A nanobody against a Burkholderia pseudomallei phosphopantetheine-binding protein

The target is a phosphopantetheine-binding protein from Burkholderia pseudomallei, or possibly one domain of it: WRGGARARTLRRIEGGAQPRGQAARTALQRELADLWERLLQVGQIGVTDDFFVLGGQSLKAIEMVAEVGRRYGVKIQLRQFYENPTIRYLETLLTERA

The starting binder is a nanobody, numbered sequentially along its chain: DVQLVESGGGLVQAGGSLRLSCAASGFTFSSYYMYWGRQAPGKGREWVSGINPRGNSTAYASSVKGRFTISRDNAKNTLYLQMNNLKPEDTALYYCVKGPPKDYGDSDIYDNDFYWGQGTQVTVSS

Computed backbone of the complex, before any changes:
């Protein structure tokens, strides 16, 4: 959200609830979720959530891919990410040589 | 020229419902992510909901999840927000927002920040 940083933060699921079907299962998925939460200012990101549905911009996608490349030493083509912009797919690209 | 024209706002009692519409023109609507945002009096703009180009992936702010439903009709170039069980804290100016395209390689990827409509006022009385 432009102009009000705190207004763009989504509420986390309260009361100790565990999201079903979206929970990070691996350390890599958690790391990617943490990165996305920081970049998008959105909490409780699931591994099947679409980066752009969550309010991601094209510039943020470029930043995200560049940071992932730096951290994990794997070239991620932006085109590949756009085809399936989820943490689950990004993890498959990182664990398989693209 | 890109145009986003919101409608369907108004005054409603708490617990009531409204359906917002956004008529889009000047771009290939079905190729773009779309959003609803809102701005309450004296507050910053808040992301409310988003939807992918096909309409089969959605997300919501925690404050509206379970009460609001975003949808789109690509044949009519129209974005919708069904708002149920409205609360006084939902009072805000609601904006239709054009987001990024679905495809990499379009020049819009690098130049296309979010484009905001004029907004439609929603006022929820207690």
């Amino acid at each position: 959200w432009r102009g009000g940083a705190r207004a763009r933060t989504l509420r986390r699921i309260e009361g100790g609830a565990q999201p079903r079907g979206q929970a990070a299962r691996t350390a890599l998925q958690r790391e990617l979720a943490d990165l996305w939460e920081r970049l998008l200012q959105v909490g409780q990101i699931g591994v099947t959530d679409d980066f752009f549905v969550l309010g991601g911009q094209s510039l943020k996608a470029i930043e995200m891919v560049a940071e992932v490349g730096r951290r994990y030493g794997v070239k991620i083509q932006l085109r590949q990410f756009y085809e399936n912009p989820t943490i689950r797919y990004l993890e498959t690209l990182l664990t398989e040589r693209a | 020229d890109v145009q986003l024209v919101e409608s369907g706002g108004g005054l409603v009692q708490a617990g009531g419902s409204l359906r917002l519409s956004c008529a889009a023109s000047g771009f290939t609507f079905s190729s773009y992510y779309m959003y609803w945002g809102r701005q309450a009096p004296g507050k910053g703009r808040e992301w409310v909901s988003g939807i992918n180009p096909r309409g089969n992936s959605t997300a919501y702010a925690s404050s509206v999840k379970g009460r609001f439903t975003i949808s789109r009709d690509n044949a009519k170039n129209t974005l919708y927000l069904q708002m149920n069980n409205l609360k006084p804290e939902d009072t805000a100016l609601y904006y239709c927002v054009k987001g990024p395209p679905k495809d990499y390689g379009d020049s819009d990827i690098y130049d296309n920040d979010f484009y905001w409509g004029q907004g439609t006022q929603v006022t929820v009385s207690s």

All structures and binding outcomes here are predictions from computation, not measurements.

Trial 1 combines Y33Q and Y35W in the binder's CDR1. Y33 hydrogen-bonds to target D50 and packs against D50, F52 and V53, while Y35 hydrogen-bonds to the backbone of target F52 and lies against F52, V53 and G55. Under these mutations, predicted affinity falls sharply, and no reliable pose emerges. Glutamine lacks the ring and tryptophan the hydroxyl, so either could be responsible.

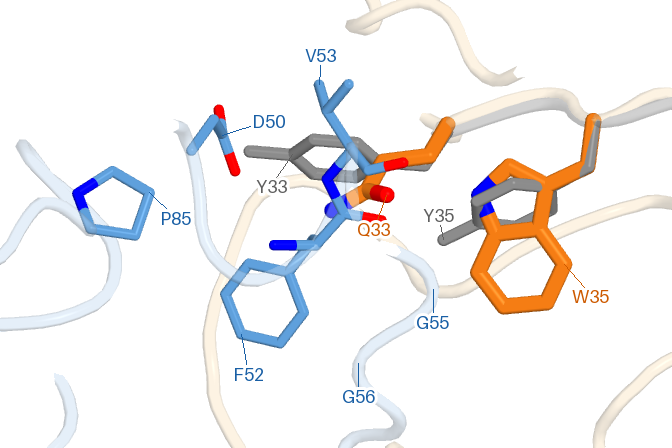
Y33Q and Y35W laid onto the earlier pose near target D50, F52 and V53, with old side chains gray, new ones orange and target residues blue. These views use one predicted model apiece and draw its polar contacts as dashes; only those that persist from model to model count as bonds in the text.

Trial 2 makes Y33R alone, replacing the ring that rests on target D50, F52 and V53. The mutation greatly lowers predicted affinity and leaves the pose uncertain. Arginine could in principle pair with D50, but a flexible, charged chain is probably a poor substitute against the two hydrophobic residues.

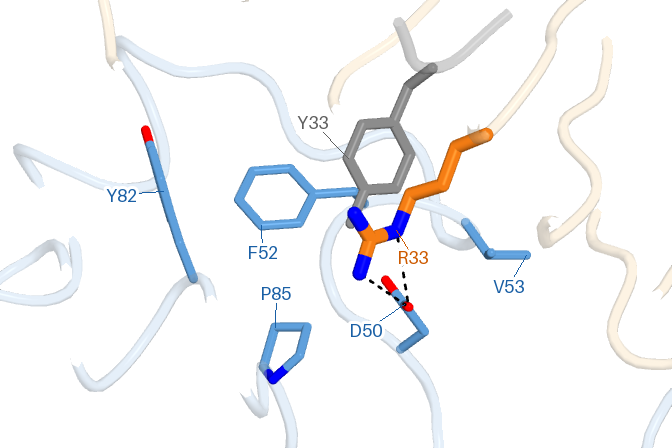
Y33R near target D50, F52 and V53.

Trial 3 pairs Y35R with Y104M. Y35 bonds to the target's F52 backbone, and Y104, in CDR3, packs against target L78, R79 and Y82. This binder is predicted to stick far worse than the parent sequence, still the starting design. It finds no dependable pose, and the loss cannot be divided between the two tyrosines.

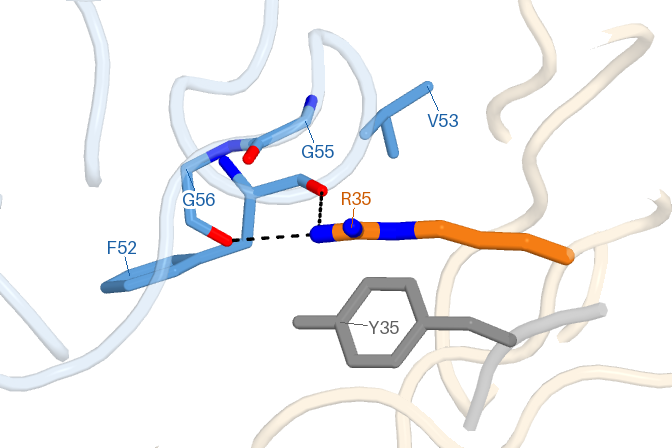
Y35R near target F52, V53 and G55.

Trial 4 introduces T58W in CDR2, where threonine only grazes target V53. Carrying it, the binder is improved in predicted binding, and it becomes the parent sequence. W58 forms a backbone-to-backbone hydrogen bond with target G16, and binder S62 forms another with target R12 while packing against it. Binder W47 loses target L10. Since the new bonds use main-chain atoms, the large ring may help by settling this stretch of the target's loop alongside the binder.

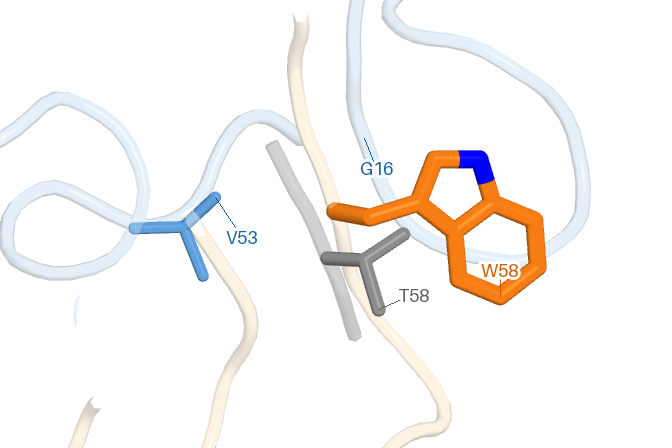
T58W near target G16 and V53.

Trial 5 combines S57M in CDR2 with G105D in CDR3. The serine lightly touches target A17, D50 and V53, and the glycine brushes target R79. The pair is a neutral change for predicted binding and is not kept. M57 packs against target D49 and D50, while D105 finds no lasting partner. The pose shifts and backbone bonds to target R12, E14 and G16 disappear, perhaps offsetting the new packing.

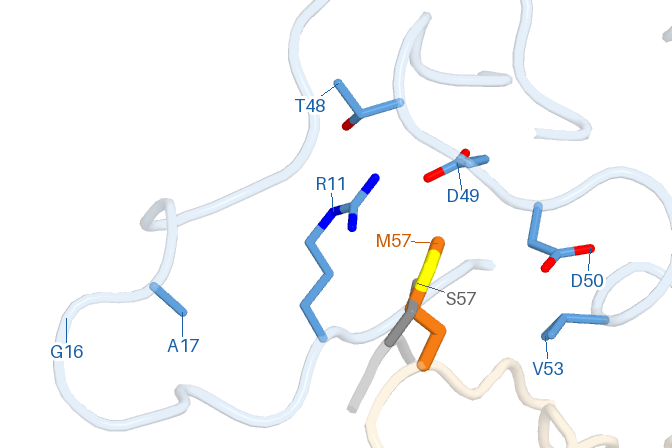
S57M near target D49, D50 and V53.

Trial 6 tries I109V, shortening a CDR3 residue that just reaches target I62. Modelled binding holds steady, and the parent sequence stands. Valine makes no persistent contact, which suggests that the original touch contributes little.

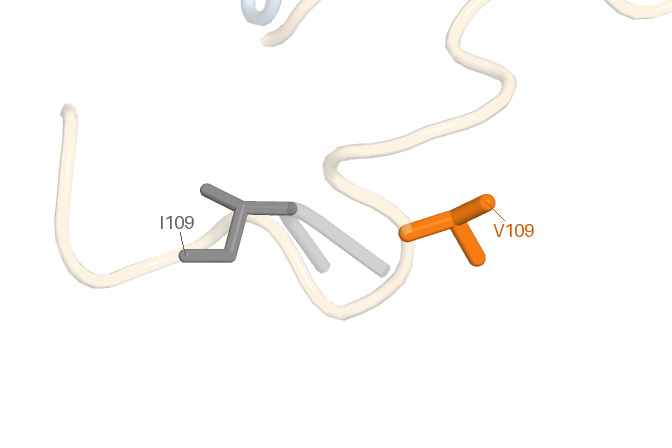
I109V with the old binder laid onto the new pose, and no target residue near enough to draw.

Trial 7 makes N52L in CDR2, at the fringe of target D50 and V53. Under this mutation, predicted affinity moves steeply downward. Leucine packs against both residues, and binder N112 gains a hydrogen bond to target S58, but the pose shifts and the backbone bonds to target R12 and G16 are lost. The asparagine may matter more for positioning CDR2 than for its own contacts.

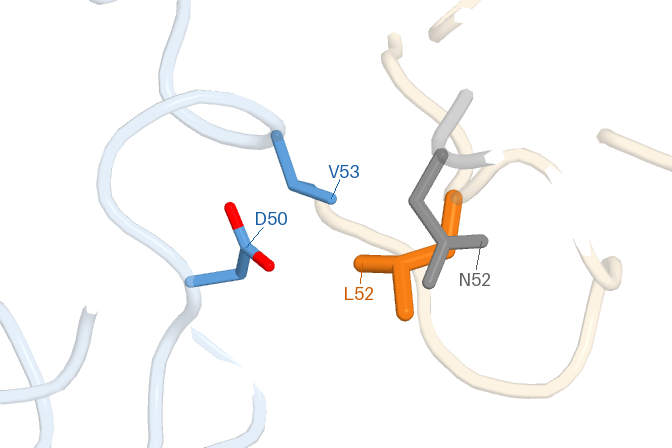
N52L near target D50 and V53.

Trial 8 brings together S57M, P101S and S107I. Binder S57 grazes target A17, D50 and V53, while in CDR3 P101 grazes target Y82 and S107 hydrogen-bonds to target S58. The combination raises predicted affinity, and all three mutations enter the parent sequence. M57 packs against target D50, S101 stays marginal, and I107 trades the hydrogen bond for packing on target S58, L78 and Y82. A branched hydrophobic side chain plausibly suits that largely nonpolar helical surface, although no mutation here is tested alone.

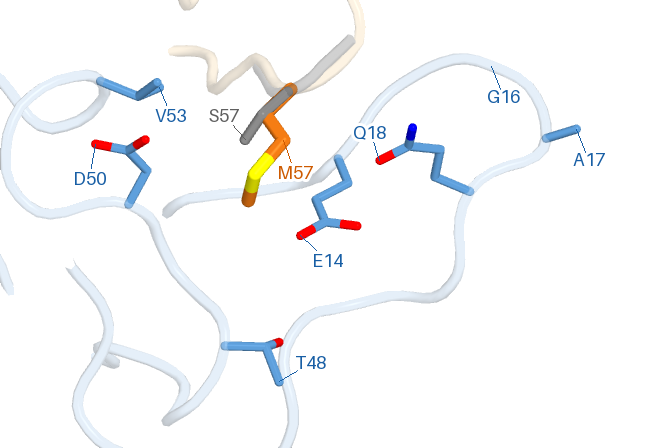
S57M near target A17, D50 and V53.

Trial 9 combines N52G, K102L and N112D, whose original residues lightly touch target D50 and V53, Y82, and Q57, respectively. The resulting binder is expected to stick far worse than the parent sequence. The new residues remain peripheral, but the pose shifts and binder Y35, W47 and F114 all lose target W1. Glycine may loosen CDR2, though the contacts do not single out a cause.

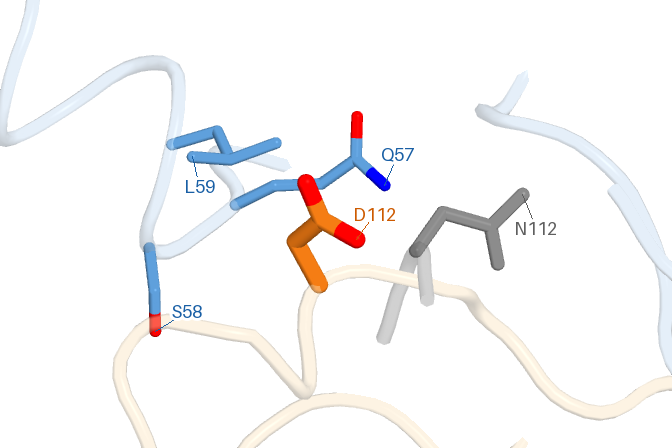
N112D near target Q57, S58 and L59, with the old binder laid onto the new pose.

Trial 10 makes P100G, removing a CDR3 proline that packs against target F52. The binder is now impaired in predicted binding. Glycine keeps no steady contact, so the likely cost is a lost hydrophobic surface, perhaps with a more flexible loop.

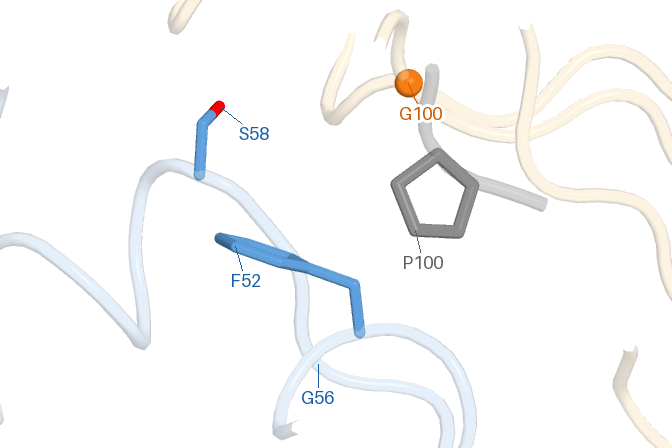
P100G near target F52, G56 and S58.

Trial 11 makes Y33F, deleting only the hydroxyl of the tyrosine that bonds to target D50. This is a large setback for predicted binding. The ring still packs against target D50, F52 and V53, but the hydrogen bond is gone and binder P100 loses target F52. An aromatic ring alone appears insufficient: the hydroxyl probably satisfies the aspartate and holds the surrounding packing in register.

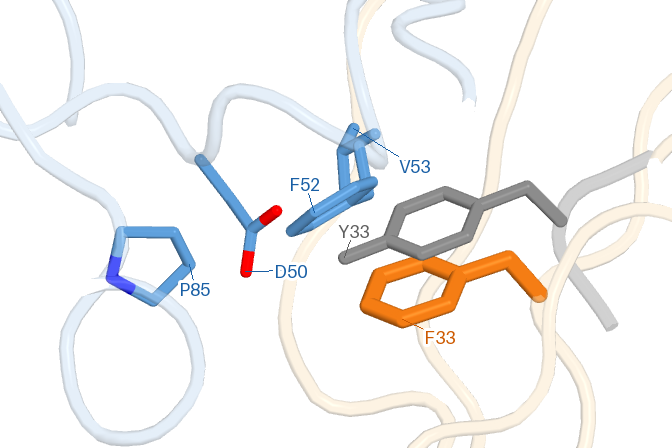
Y33F near target D50, F52 and V53.

Trial 12 tries W58F, D103I and Y104S. In the parent sequence, W58 lies against target G15 and G16, D103 skims target Y82, and Y104 covers target L78, R79 and Y82. Modelled binding drops heavily. F58 packs against target I13, G16 and A17, but neither I103 nor S104 holds a contact, and binder D113 loses its hydrogen bonds to target S58. A weakened CDR3 grip is a plausible explanation, with each mutation's share unknown.

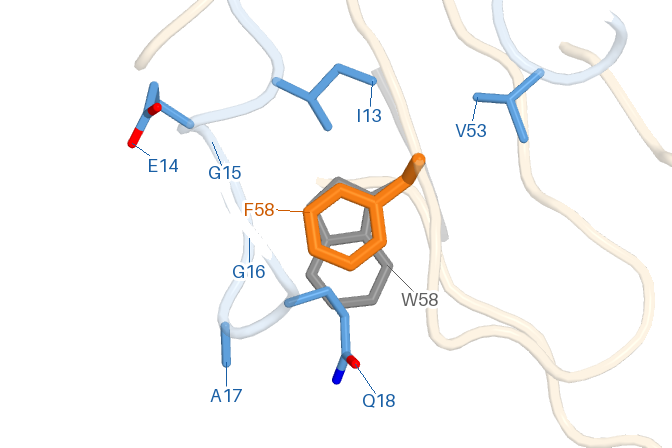
W58F near target I13, G15, G16 and A17.

Trial 13 combines N52Y and A59E in CDR2. N52 borders target D50 and V53, and A59 borders target I13, V53 and L54. Under this pair, predicted affinity falls a long way, with no trustworthy pose. Tyrosine may crowd the site, and glutamate may place a charge among hydrophobic residues.

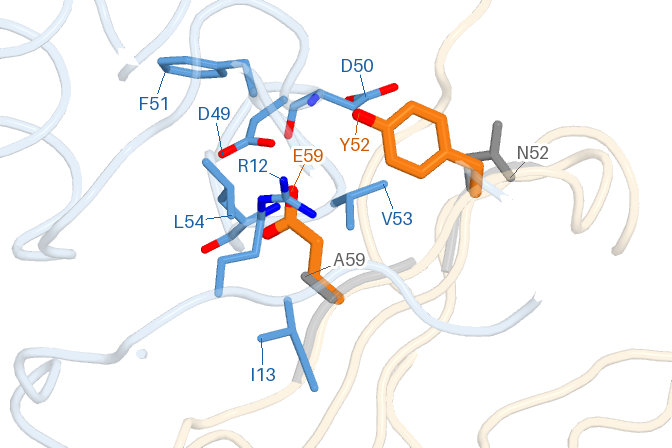
N52Y and A59E laid onto the earlier pose near target I13, D50, V53 and L54.

Trial 14 introduces G50Q at a CDR2 glycine just within reach of target V53. It strongly lowers predicted affinity. The binder adopts a different pose, in which Q50 packs against target L28 and hydrogen-bonds to its backbone and to target E91. The original arrangement probably has no room for so long a side chain.

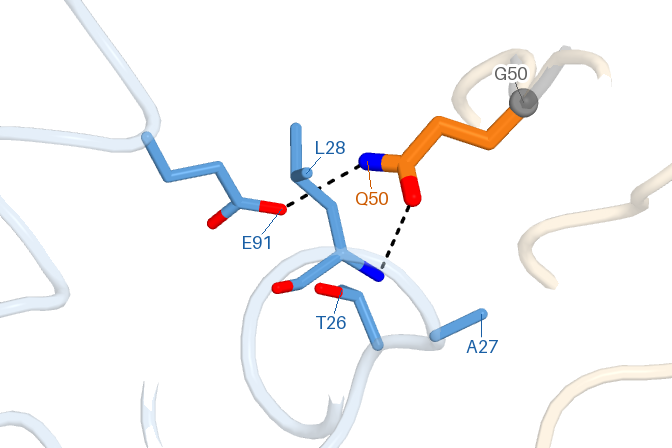
G50Q near target L28 and E91, with the old binder laid onto the new pose.

Trial 15 makes D111T at a CDR3 position without stable target contact. This binder is predicted to stick about as well as the parent sequence, which is retained. Threonine also finds no partner. In a shifted pose, binder W58 exchanges target G16 for R12, while binder W47 and Y60 reach target A7 and R8, suggesting that this target loop can lie in more than one way.

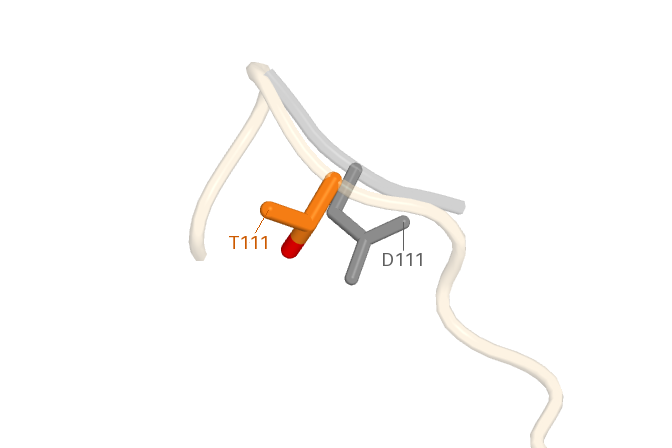
D111T with the old binder laid onto the new pose, and no target residue within drawing range.

Trial 16 pairs K102N with F114Y in CDR3. K102 grazes target Y82, and F114 packs against target W1 and Q57. Carrying both, the binder is severely impaired in predicted binding. N102 remains marginal, while Y114 packs against target L10 and Q57 and hydrogen-bonds to the G55 backbone. The pose shifts, target W1 loses binder Y35, W47 and residue 114, and binder W58 leaves target G16. The added hydroxyl may disrupt the aromatic cluster around W1, though K102N could contribute.

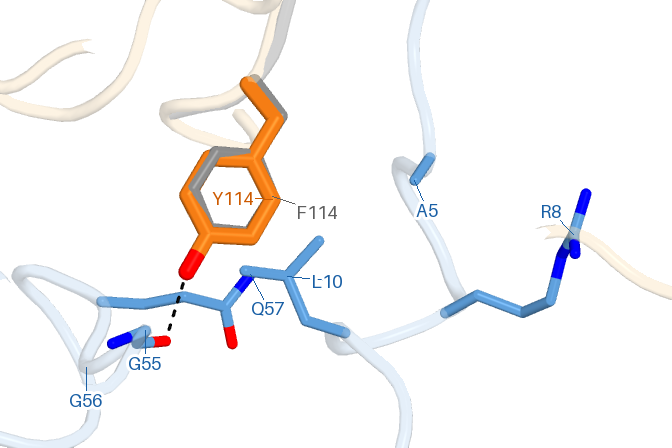
F114Y near target L10, G55 and Q57, with the old binder laid onto the new pose.

Trial 17 combines Y33F, N56K and I107N. Y33 bonds to target D50, N56 in CDR2 brushes target Q18, and I107 packs against target S58, L78 and Y82. The set is a major setback for predicted binding and yields no convincing pose. Y33F is very costly by itself, so little can be inferred about the other two.

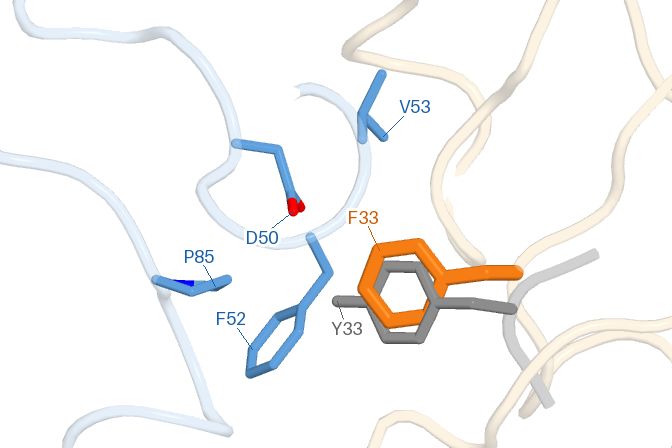
Y33F near target D50, F52 and V53.

Trial 18 tries Y104E and G105D. Y104 rests on target L78, R79 and Y82, whereas G105 has no steady contact. Modelled binding rises, and both mutations join the parent sequence. E104 preserves the packing and adds a salt bridge to target R79, while binder I107 gains target I62. Glutamate seems long enough to lie on this surface while pairing with the arginine. D105 has no stable partner but may add favorable charge nearby, so the credit stays with the pair.

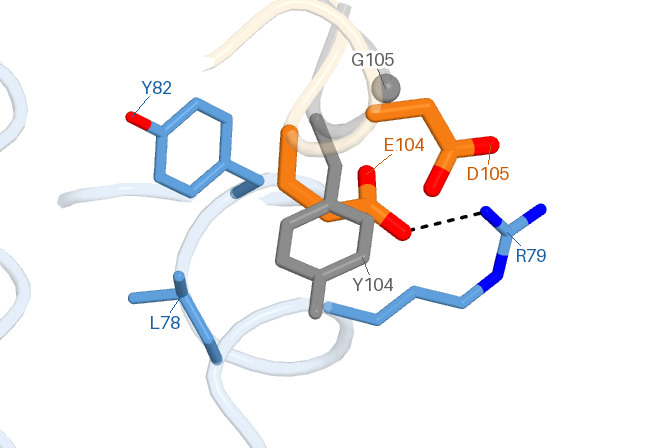
Y104E and G105D near target L78, R79 and Y82.

Trial 19 combines Y33N and D113Q. Y33 bonds to target D50 and covers F52 and V53, while D113 in CDR3 hydrogen-bonds to both the side chain and backbone of target S58. Under these mutations, predicted affinity plunges, and no reliable pose remains. Both alter a hydrogen-bonding anchor, and either might account for the loss.

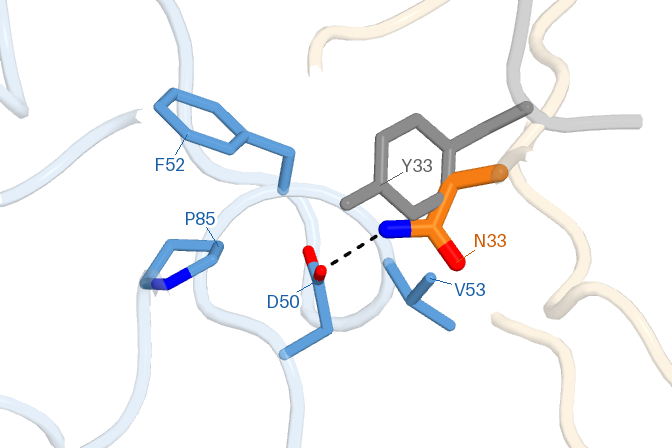
Y33N near target D50, F52 and V53.

The best design comes from trial 18 and carries S57M, T58W, P101S, Y104E, G105D and S107I. It has a confidently modelled interface and is predicted to bind far better than the starting design. Its sequence is: DVQLVESGGGLVQAGGSLRLSCAASGFTFSSYYMYWGRQAPGKGREWVSGINPRGNMWAYASSVKGRFTISRDNAKNTLYLQMNNLKPEDTALYYCVKGPSKDEDDIDIYDNDFYWGQGTQVTVSS

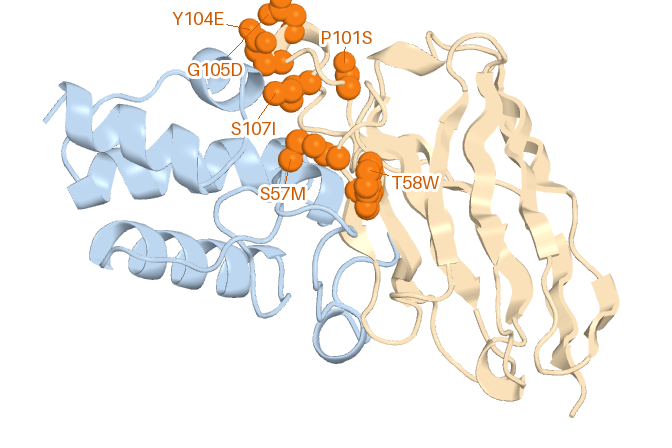
The final complex, with the target pale blue, the binder pale orange and side chains that differ from the start as orange spheres.

Against this target, the predictions favor an aromatic core over target D50, F52 and V53. Binder position 33 needs tyrosine, with both ring and hydroxyl, and proline at 100 supports the packing on F52. Binder Y35 bonds to the F52 backbone and joins W47, F114 and W116 around target W1. Y35 and F114 are best preserved, although their replacements are tested only alongside other mutations.

Around that core, the predictions favor tryptophan at binder position 58 against the target loop at G16 and Q18, where binder S62 also bonds to target R12 and binder K65 forms a salt bridge with target E14. On the target's helices, they favor a hydrophobic residue at binder 107 against I62 and Y82, a long acidic residue at 104 facing R79, and aspartate at 113 bonding to S58. Methionine at binder 57 adds packing on target D50. The support for positions 57, 104, 107 and 113 comes from combined mutations.

The changes to avoid are replacing binder Y33 or N52, enlarging G50 and stripping the side chain from P100, while positions 109 and 111 tolerate the modest changes tried. A new contact is not enough to improve predicted binding when it comes with a displaced pose and the loss of established ones.